The binder covers a surface of the DUF3168 domain-containing protein from Erysipelothrix that is formed by the amino terminus, the first helix and the neighbouring loops and strands. Every structure and binding effect here is computed rather than measured, and any of them may be mistaken.

The target sequence is: MIEPLIVEHLSDKLSVFVGLEHPDKKQDSYVVFEKTGSTRSNHLIGSMFAFQSYANSKFEASVLNQKVIDAILSLEHFNRVVSVKLNSDYDFTDTETKRYRYQAVFLIKHY

The starting design, a helical minibinder of 91 residues, is: GSDSPAERARRKNRRLLRVYKQSFREFAEEFRREMAAEPSLELLREVRAQARADLAEVRDRFRDDPEAARELERLFAAFLRELDRRERRLQ

Co-folded model of the target and the binder:
């Protein structure tokens, strides 16, 4: 399970809530992520993760998204992480709620 | 803030414990779905190896929090016993 490593790494790099579920308490900005798929080959695990960065403005969400991207790319320094590839990132904005969000999708190969 | 470093560390460990429990539940459920769709001794052996490696990481990460470590160790032990039962059925 690599998700706890990711939560701790992002939490240490970012000043916002990071989790697998939305925070219990209201937050102006936060990050949630989920595994959208996985594969196994020759003891190597390929995990696809979608990271969602929420904020009160489109600009703030985009800045948070870039910080998430940089932090996730830096996972390659962990011994159990073989590769990190940004698959896509894009704006998931819902302006009706005034809660903007960006999504970044990564393929992470790990043990 | 008004929080001491020790209080912040305890909150971080409690949050991380919840993350471990949720991740473990999803991992075990995914394994069970995969086995139900196509039973595989190779998958079972790979999953056992991963669970053992994860347990070692849990013991290291929570060496300063034995209660949290014990909670997770119970989950891993039950799952490893499930893997043993499933392996006997496949052989």
């Amino acid at each position: 399970m690599i998700e706890p490593l990711i939560v701790e790494h992002l939490s240490d790099k970012l000043s916002v809530f990071v989790g697998l579920e939305h925070p219990d308490k209201k937050q102006d900005s936060y990050v949630v992520f989920e595994k959208t798929g996985s594969t196994r080959s020759n003891h190597l695990i390929g995990s696809m993760f979608a990271f969602q960065s929420y904020a009160n403005s489109k600009f703030e969400a985009s800045v948070l998204n870039q910080k998430v991207i940089d932090a996730i790319l830096s996972l390659e320094h962990f011994n159990r992480v073989v590769s990190v590839k940004l698959n896509s990132d894009y704006d998931f904005t819902d302006t009706e709620t005034k809660r903007y969000r960006y999504q970044a999708v990564f393929l992470i190969k790990h043990y | 803030g008004s929080d001491s470093p020790a209080e912040r560390a305890r909150r971080k460990n409690r949050r991380l414990l919840r993350v471990y429990k949720q991740s473990f539940r999803e991992f075990a459920e995914e394994f069970r779905r995969e086995m139900a769709a196509e039973p595989s001794l190779e998958l079972l052996r790979e999953v056992r190896a991963q669970a053992r490696a994860d347990l070692a990481e849990v013991r290291d990460r929570f060496r300063d929090d034995p209660e949290a470590a014990r909670e997770l160790e119970r989950l891993f032990a039950a799952f490893l016993r499930e893997l043993d039962r499933r392996e006997r059925r496949l052989q």

The binder's first helix runs over target Met1, Pro4, Val7 and Glu8. Its second helix faces target Met1, Arg40 and Arg80, and its third brings Phe76 against that same methionine. Each design is made by editing the best binder so far, the template.

The first design is Y20W+R45D. Binder Tyr20, in helix 1, rests on target Pro4, while Arg45, in helix 2, has no steady partner. Relative to the starting design, the pair is predicted to strengthen the association, and it becomes the template. Trp20 covers target Met1 as well as Pro4, Asp45 hydrogen-bonds to target His43, and binder Glu46 settles against target Arg40, Ser41 and Asn42. A broader ring and less positive charge near Arg40 could both help, and their effects cannot be separated here.

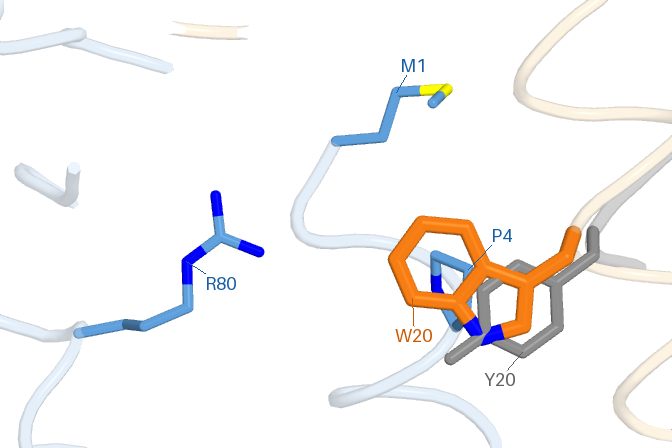
Y20W beside target Met1, Pro4 and Arg80, with the old side chain gray, the new one orange and target residues blue. These views use one predicted model apiece and draw its polar contacts as dashes; the text goes by what most predictions agree on, which may be fewer bonds.

In E30S+E46D, binder Glu30 only grazes target Lys35 and Ser38, whereas Glu46 lies along target Arg40 to His43, bonding to the backbone of Asn42 and His43. Against the template, this variant loses on predicted affinity. Ser30 makes no lasting contact and Asp46 keeps only a hydrogen bond to His43. Shorter reach at position 46 may matter in this setting, but E30S could also be responsible.

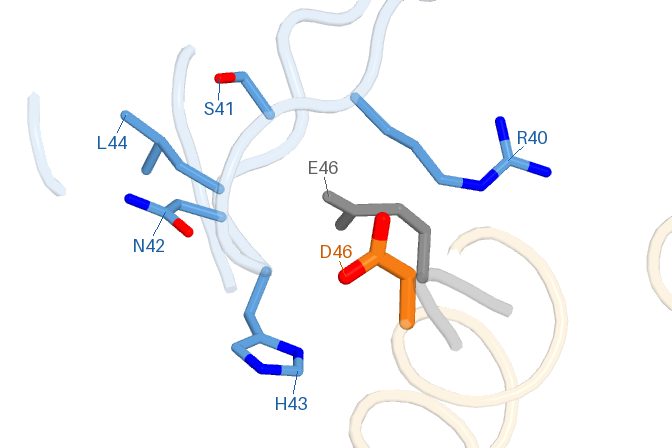
E46D beside the target segment from Arg40 to Leu44.

Next comes S23V+Q50E, where binder Ser23 touches target Pro4 and Gln50 leans on target Ile45. Modelled binding improves, and both edits join the template. Val23 fits against target Met1, Glu3 and Pro4. Glu50 keeps Ile45 and adds a hydrogen bond to the Met1 backbone and a salt bridge to target Arg40, which gives up its bridge to binder Glu34. Fuller nonpolar packing, a well-placed charge or both could explain the gain.

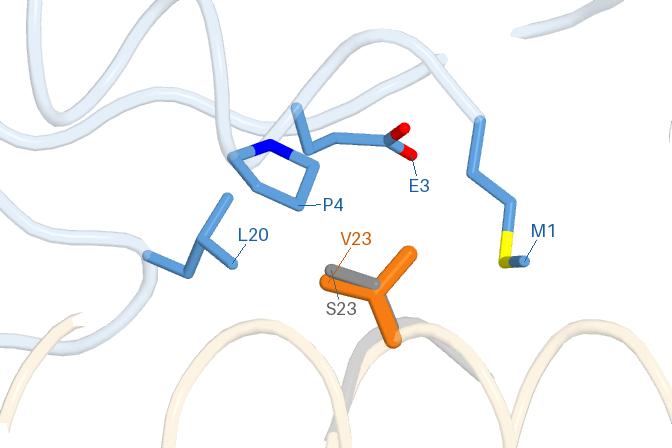
S23V among target Met1, Glu3, Pro4 and Leu20.

E50K+D54N changes two binder acids that bond to the backbone of target Met1, with Glu50 also paired to target Arg40 and Asp54 to Arg80. The computed association is far weaker than the template's. Lys50 puts a positive charge beside Arg40, and Asn54 keeps the backbone bond without the salt bridge. The likely cause is lost charge complementarity with these arginines.

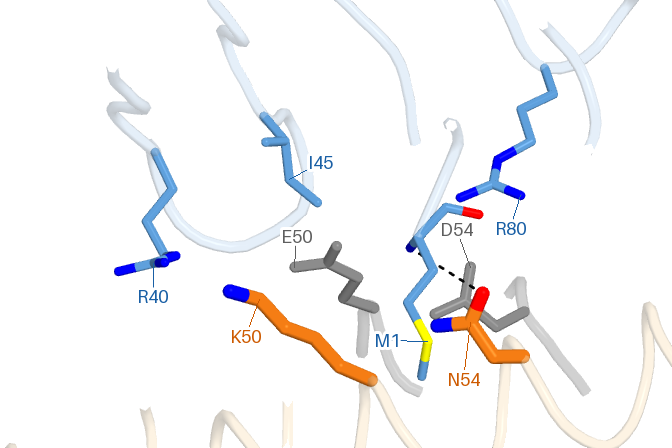
E50K+D54N with target Met1, Arg40, Ile45 and Arg80.

S40D+E46D combines an edit at binder Ser40, a loop residue with no regular target contact, with one at Glu46, which lines the target segment around His43. The variant ties on predicted affinity and is not carried forward. Asp40 finds no partner, while Asp46 touches target Arg40 and bonds to the His43 backbone. A shorter acid can apparently serve here, at least in this template.

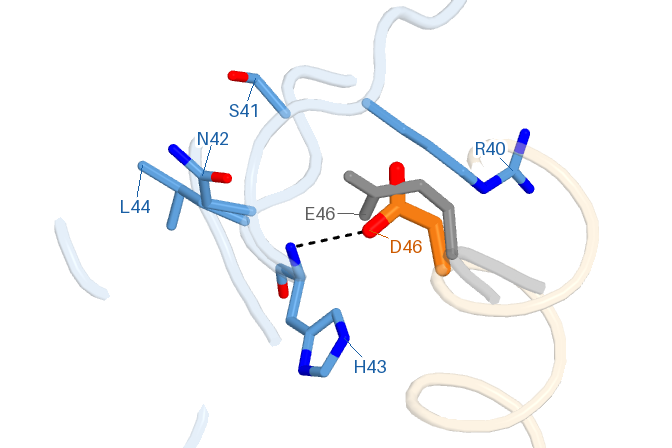
E46D with target Arg40, Ser41, Asn42, His43 and Leu44.

With E46Q+R61Y, the binder residues in question are Glu46, bonded to the backbone of target Asn42 and His43, and Arg61, salt-bridged to target Glu8. Predicted binding worsens sharply. Gln46 keeps the Asn42 bond but loses His43, and Tyr61 lies against Glu8 without a charge to offer. Neutralizing either position could account for the loss.

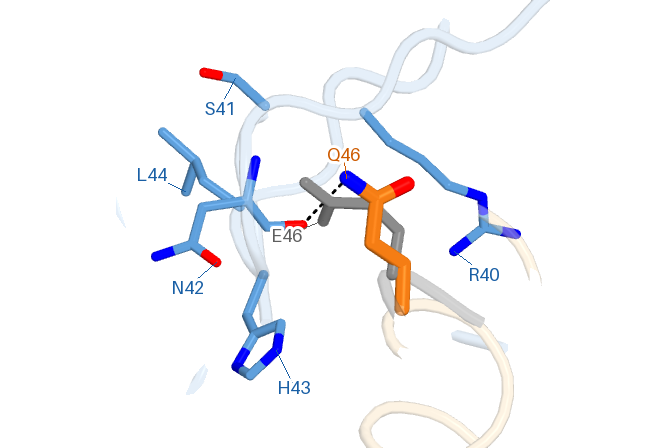
E46Q alongside target residues Arg40 through Leu44.

In Q22K+A53V, binder Gln22 hydrogen-bonds to target Glu21, and Ala53 just brushes target Arg80 and Tyr111. The edits leave the modelled association about the same, so the template stands. Lys22 forms a salt bridge with Glu21 and Val53 meets Tyr111. These new contacts bring no evident net benefit, perhaps because an ion pair competing with water is worth little more than the bond it replaces.

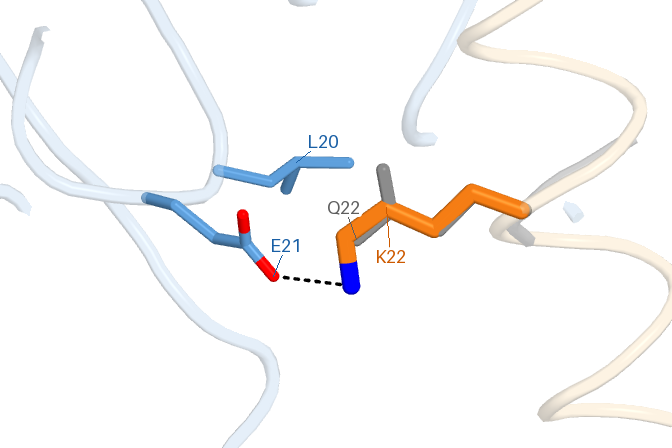
Q22K next to target Leu20 and Glu21.

L16H+D54V replaces binder Leu16, which rests on target Glu8, and Asp54, which links the target's Met1 backbone and Arg80. This variant loses heavily on computed affinity. His16 still touches Glu8 and Val54 still touches Met1, but valine can make neither the hydrogen bond nor the salt bridge. That makes position 54 the likelier cause, although His16 may contribute.

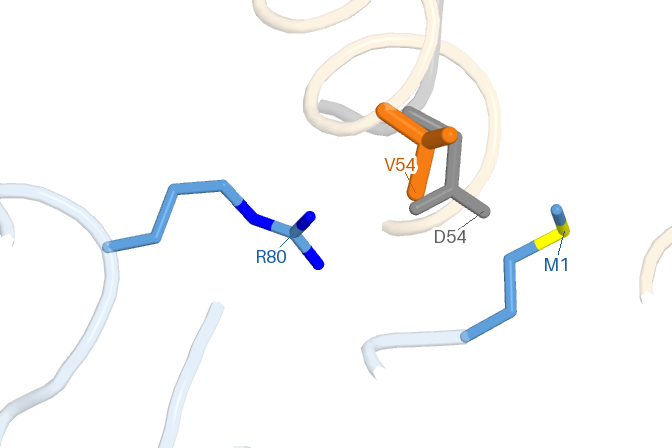
D54V with target Met1 and Arg80.

The design K12H+E46K alters binder Lys12, paired with target Glu8 and Asp12, and Glu46, on the target segment beginning at Arg40. Binding is expected to be much worse. His12 hydrogen-bonds to Glu8, but the salt bridges are gone. Lys46 bonds to the Arg40 backbone in place of target Asn42 and His43. Both edits plausibly spoil the charge match, one withdrawing a cation from acids and the other placing one near an arginine.

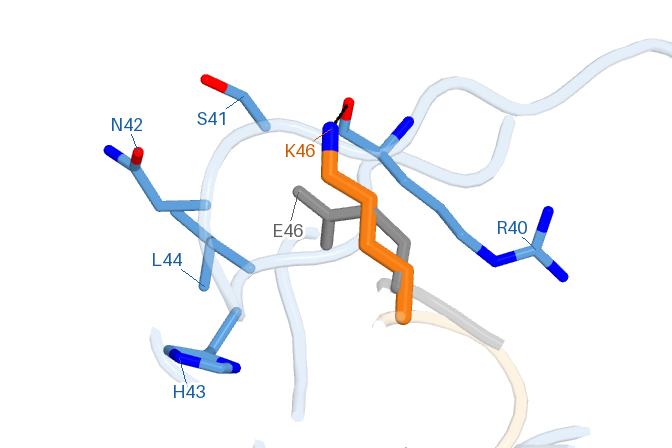
E46K beside target Arg40, Ser41, Asn42, His43 and Leu44.

For E57Y+F76Y, binder Glu57 starts out salt-bridged to target Arg80, and Phe76 sits against target Met1. Relative to the template, the predicted association hardly changes, and neither edit is kept. Tyr57 lies on target Leu5 and Arg80, binder Ala53 reaches target Tyr111, and Tyr76 scarcely meets Met1. The added packing may offset what is lost.

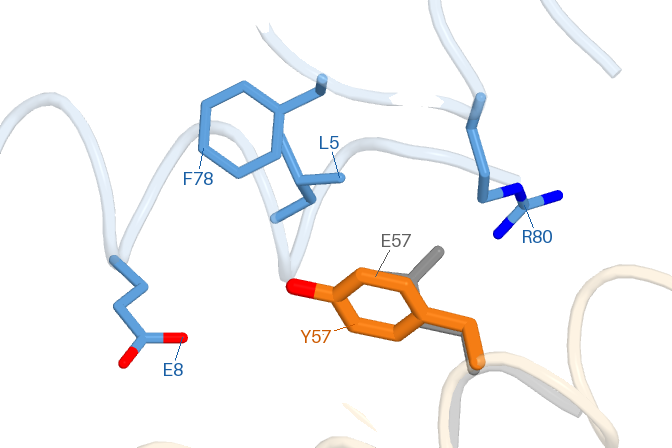
E57Y among target Leu5, Glu8, Phe78 and Arg80.

W20Y+D54Q edits binder Trp20, which covers target Met1 and Pro4, and Asp54, which holds the Met1 backbone and target Arg80. The variant falls far behind on modelled affinity. Tyr20 touches the same residues as the tryptophan, but Gln54 keeps only its packing on Met1, and binder Asp45 and Glu46 lose hydrogen bonds farther along the helix. The missing carboxylate is the clearest suspect, though the smaller ring may also cost something.

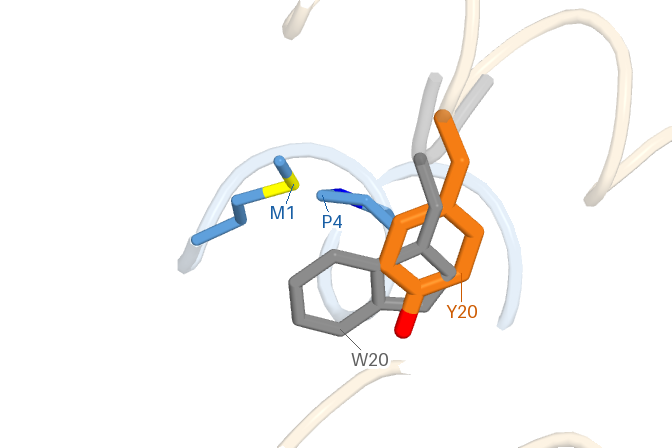
W20Y against target Met1 and Pro4.

In R15Y+D54E, binder Arg15 bonds to the backbone of target Val18, and Asp54 again engages target Met1 and Arg80. Computed binding worsens. Tyr15 retains the Val18 bond and adds target Val7, and Glu54 reproduces the aspartate's interactions, so the local contacts do not explain the result. Binder Asp45 and Glu46 do lose hydrogen bonds, which might mean that the longer acid displaces helix 2.

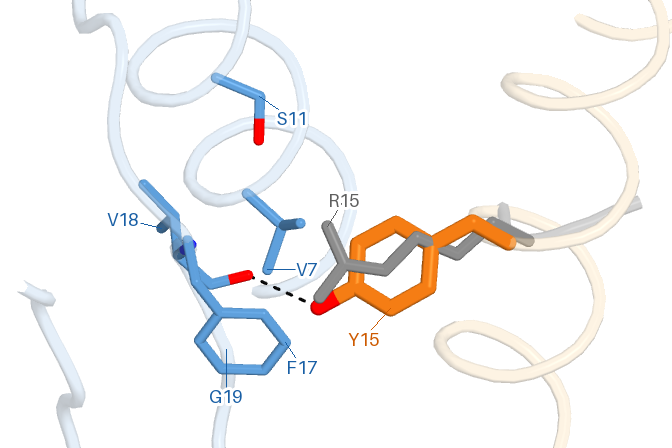
R15Y near target Val7, Ser11, Phe17, Val18 and Gly19.

R15V+D54W changes the same binder residues, Arg15 at target Val18 and Asp54 at target Met1 and Arg80. The pair greatly weakens the predicted association. Val15 touches target Phe17 but makes no backbone bond, and Trp54 merely leans on Met1. Contacts also shift along helix 1, and binder Arg18 pairs with target Asp24. The interface seems to rearrange without making up for the lost polar interactions.

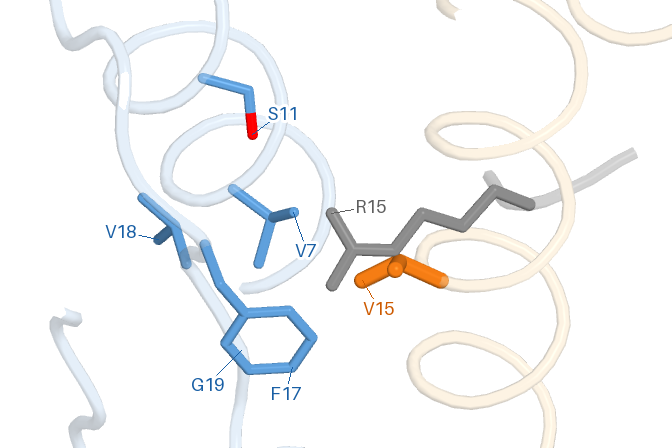
R15V with target Val7, Ser11 and Phe17 through Gly19.

In F24L+R61K, binder Phe24 contacts target Met1, while Arg61 both lies against target Glu8 and pairs with its charge. Against the template, the variant loses on expected affinity. Leu24 still reaches Met1, but binder Trp20 no longer does, and Lys61 keeps the salt bridge without the packing. Although each edit preserves chemical character, the smaller side chains probably give a looser fit.

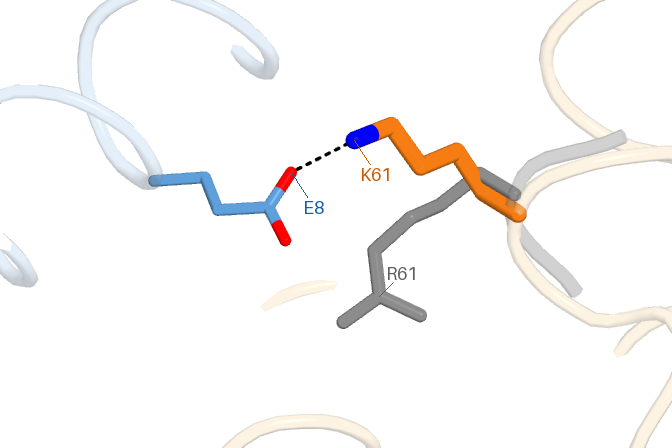
R61K opposite target Glu8.

V19W+E46Q involves binder Val19, seated on target Pro4 and Val7, and Glu46, bonded to the backbone of target Asn42 and His43. Predicted binding is far worse. The binder cannot be placed on the target with confidence, so there are no new contacts to interpret. Tryptophan may be too large for the valine's seat, but E46Q also appeared in an earlier large loss.

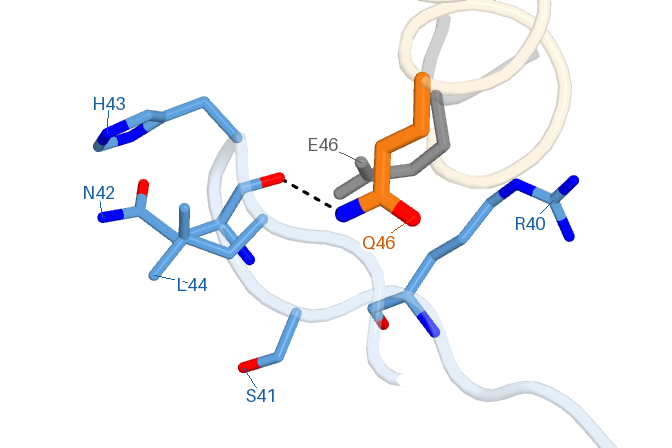
E46Q and the target stretch from Arg40 to Leu44.

D54K+F76Y edits two binder neighbours of target Met1: Asp54, which also pairs with target Arg80, and Phe76. The modelled association becomes much weaker. Lys54 touches Met1 without the hydrogen bond or salt bridge, Tyr76 only skims it, and binder Phe24 loses it. Since F76Y was tolerated alongside E57Y, charge reversal near Arg80 is the more probable cause.

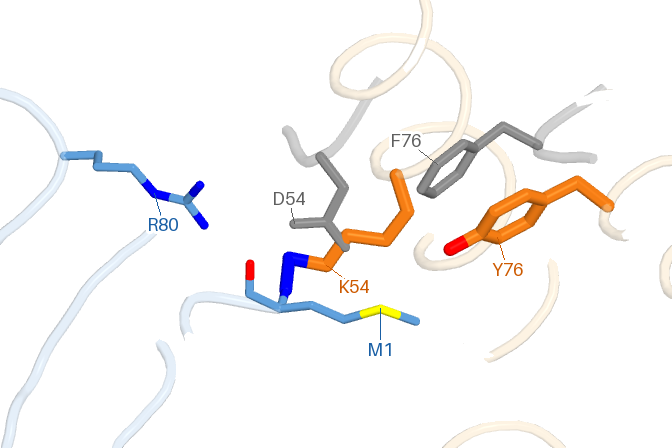
D54K+F76Y around target Met1 and Arg80.

K12H+W20Y replaces binder Lys12, which bridges target Glu8 and Asp12, and Trp20, over target Met1 and Pro4. This design loses by a wide margin on predicted affinity. His12 hardly reaches Glu8. Tyr20 keeps its partners, but binder Val23 comes off Pro4 and binder Phe27 off Met1. Lost salt bridges and a smaller ring may together loosen helix 1.

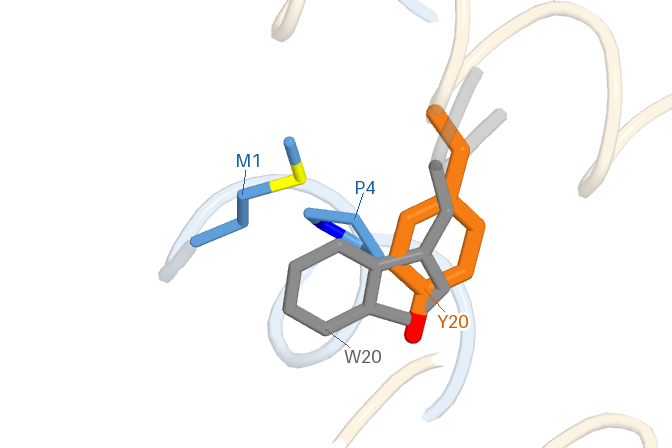
W20Y beside target Met1 and Pro4.

In L16A+D45A, binder Leu16 lies on target Glu8 and Asp45 hydrogen-bonds to target His43. Computed binding holds, and the template is unchanged. Each alanine makes only glancing contact with the old partner, so neither original side chain appears essential. The Asp45 bond disappears in many of the weaker designs, but this result suggests that its loss accompanies their trouble more than it causes it.

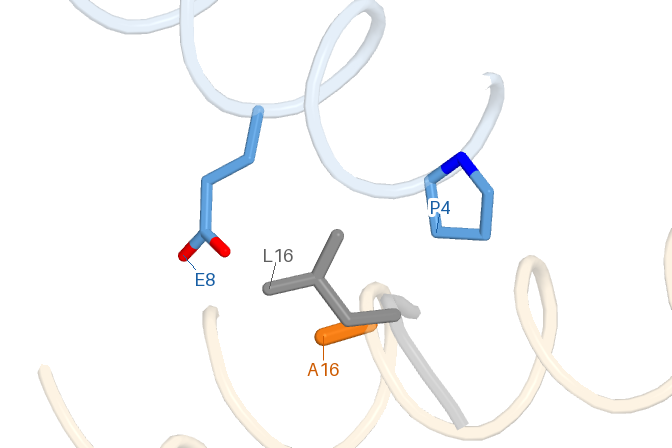
L16A near target Pro4 and Glu8.

The best design overall is Y20W+S23V+R45D+Q50E, which has a confidently modelled interface and is predicted to bind far better than the start. Its sequence is: GSDSPAERARRKNRRLLRVWKQVFREFAEEFRREMAAEPSLELLDEVRAEARADLAEVRDRFRDDPEAARELERLFAAFLRELDRRERRLQ

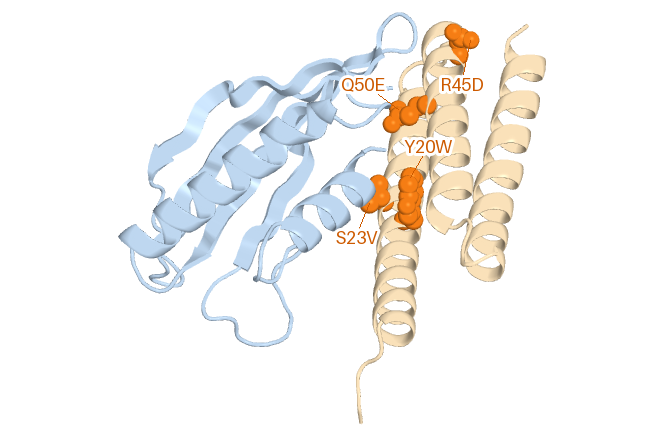
The whole final complex, with the target pale blue, the binder pale orange and the side chains that differ from the start as orange spheres.

The predictions favor a binder that surrounds target Met1 and Pro4 with closely fitted nonpolar side chains, here Val19, Trp20, Val23, Phe24, Phe27 and Phe76. Beside this cluster they favor acids on binder helix 2: Glu50 for target Arg40 and Asp54 for target Arg80, both bonding to the Met1 backbone, and an acid at position 46 for the backbone around target His43. Asp54 has the most consistent support, since every design that replaces it fares worse, even with glutamate. Facing target Glu8 and Asp12, the preference is for positive charge, supplied by binder Lys12 and Arg61.

Binder positions 16, 22, 45, 53 and 57 look more permissive, though all these assignments are inferred from paired edits. The changes to avoid, on these predictions, are neutralizing or reversing the acids at 46, 50 and 54, removing the positive charges at 12 and 61, shrinking the aromatics at 20 and 24, and putting a bulky ring at 19.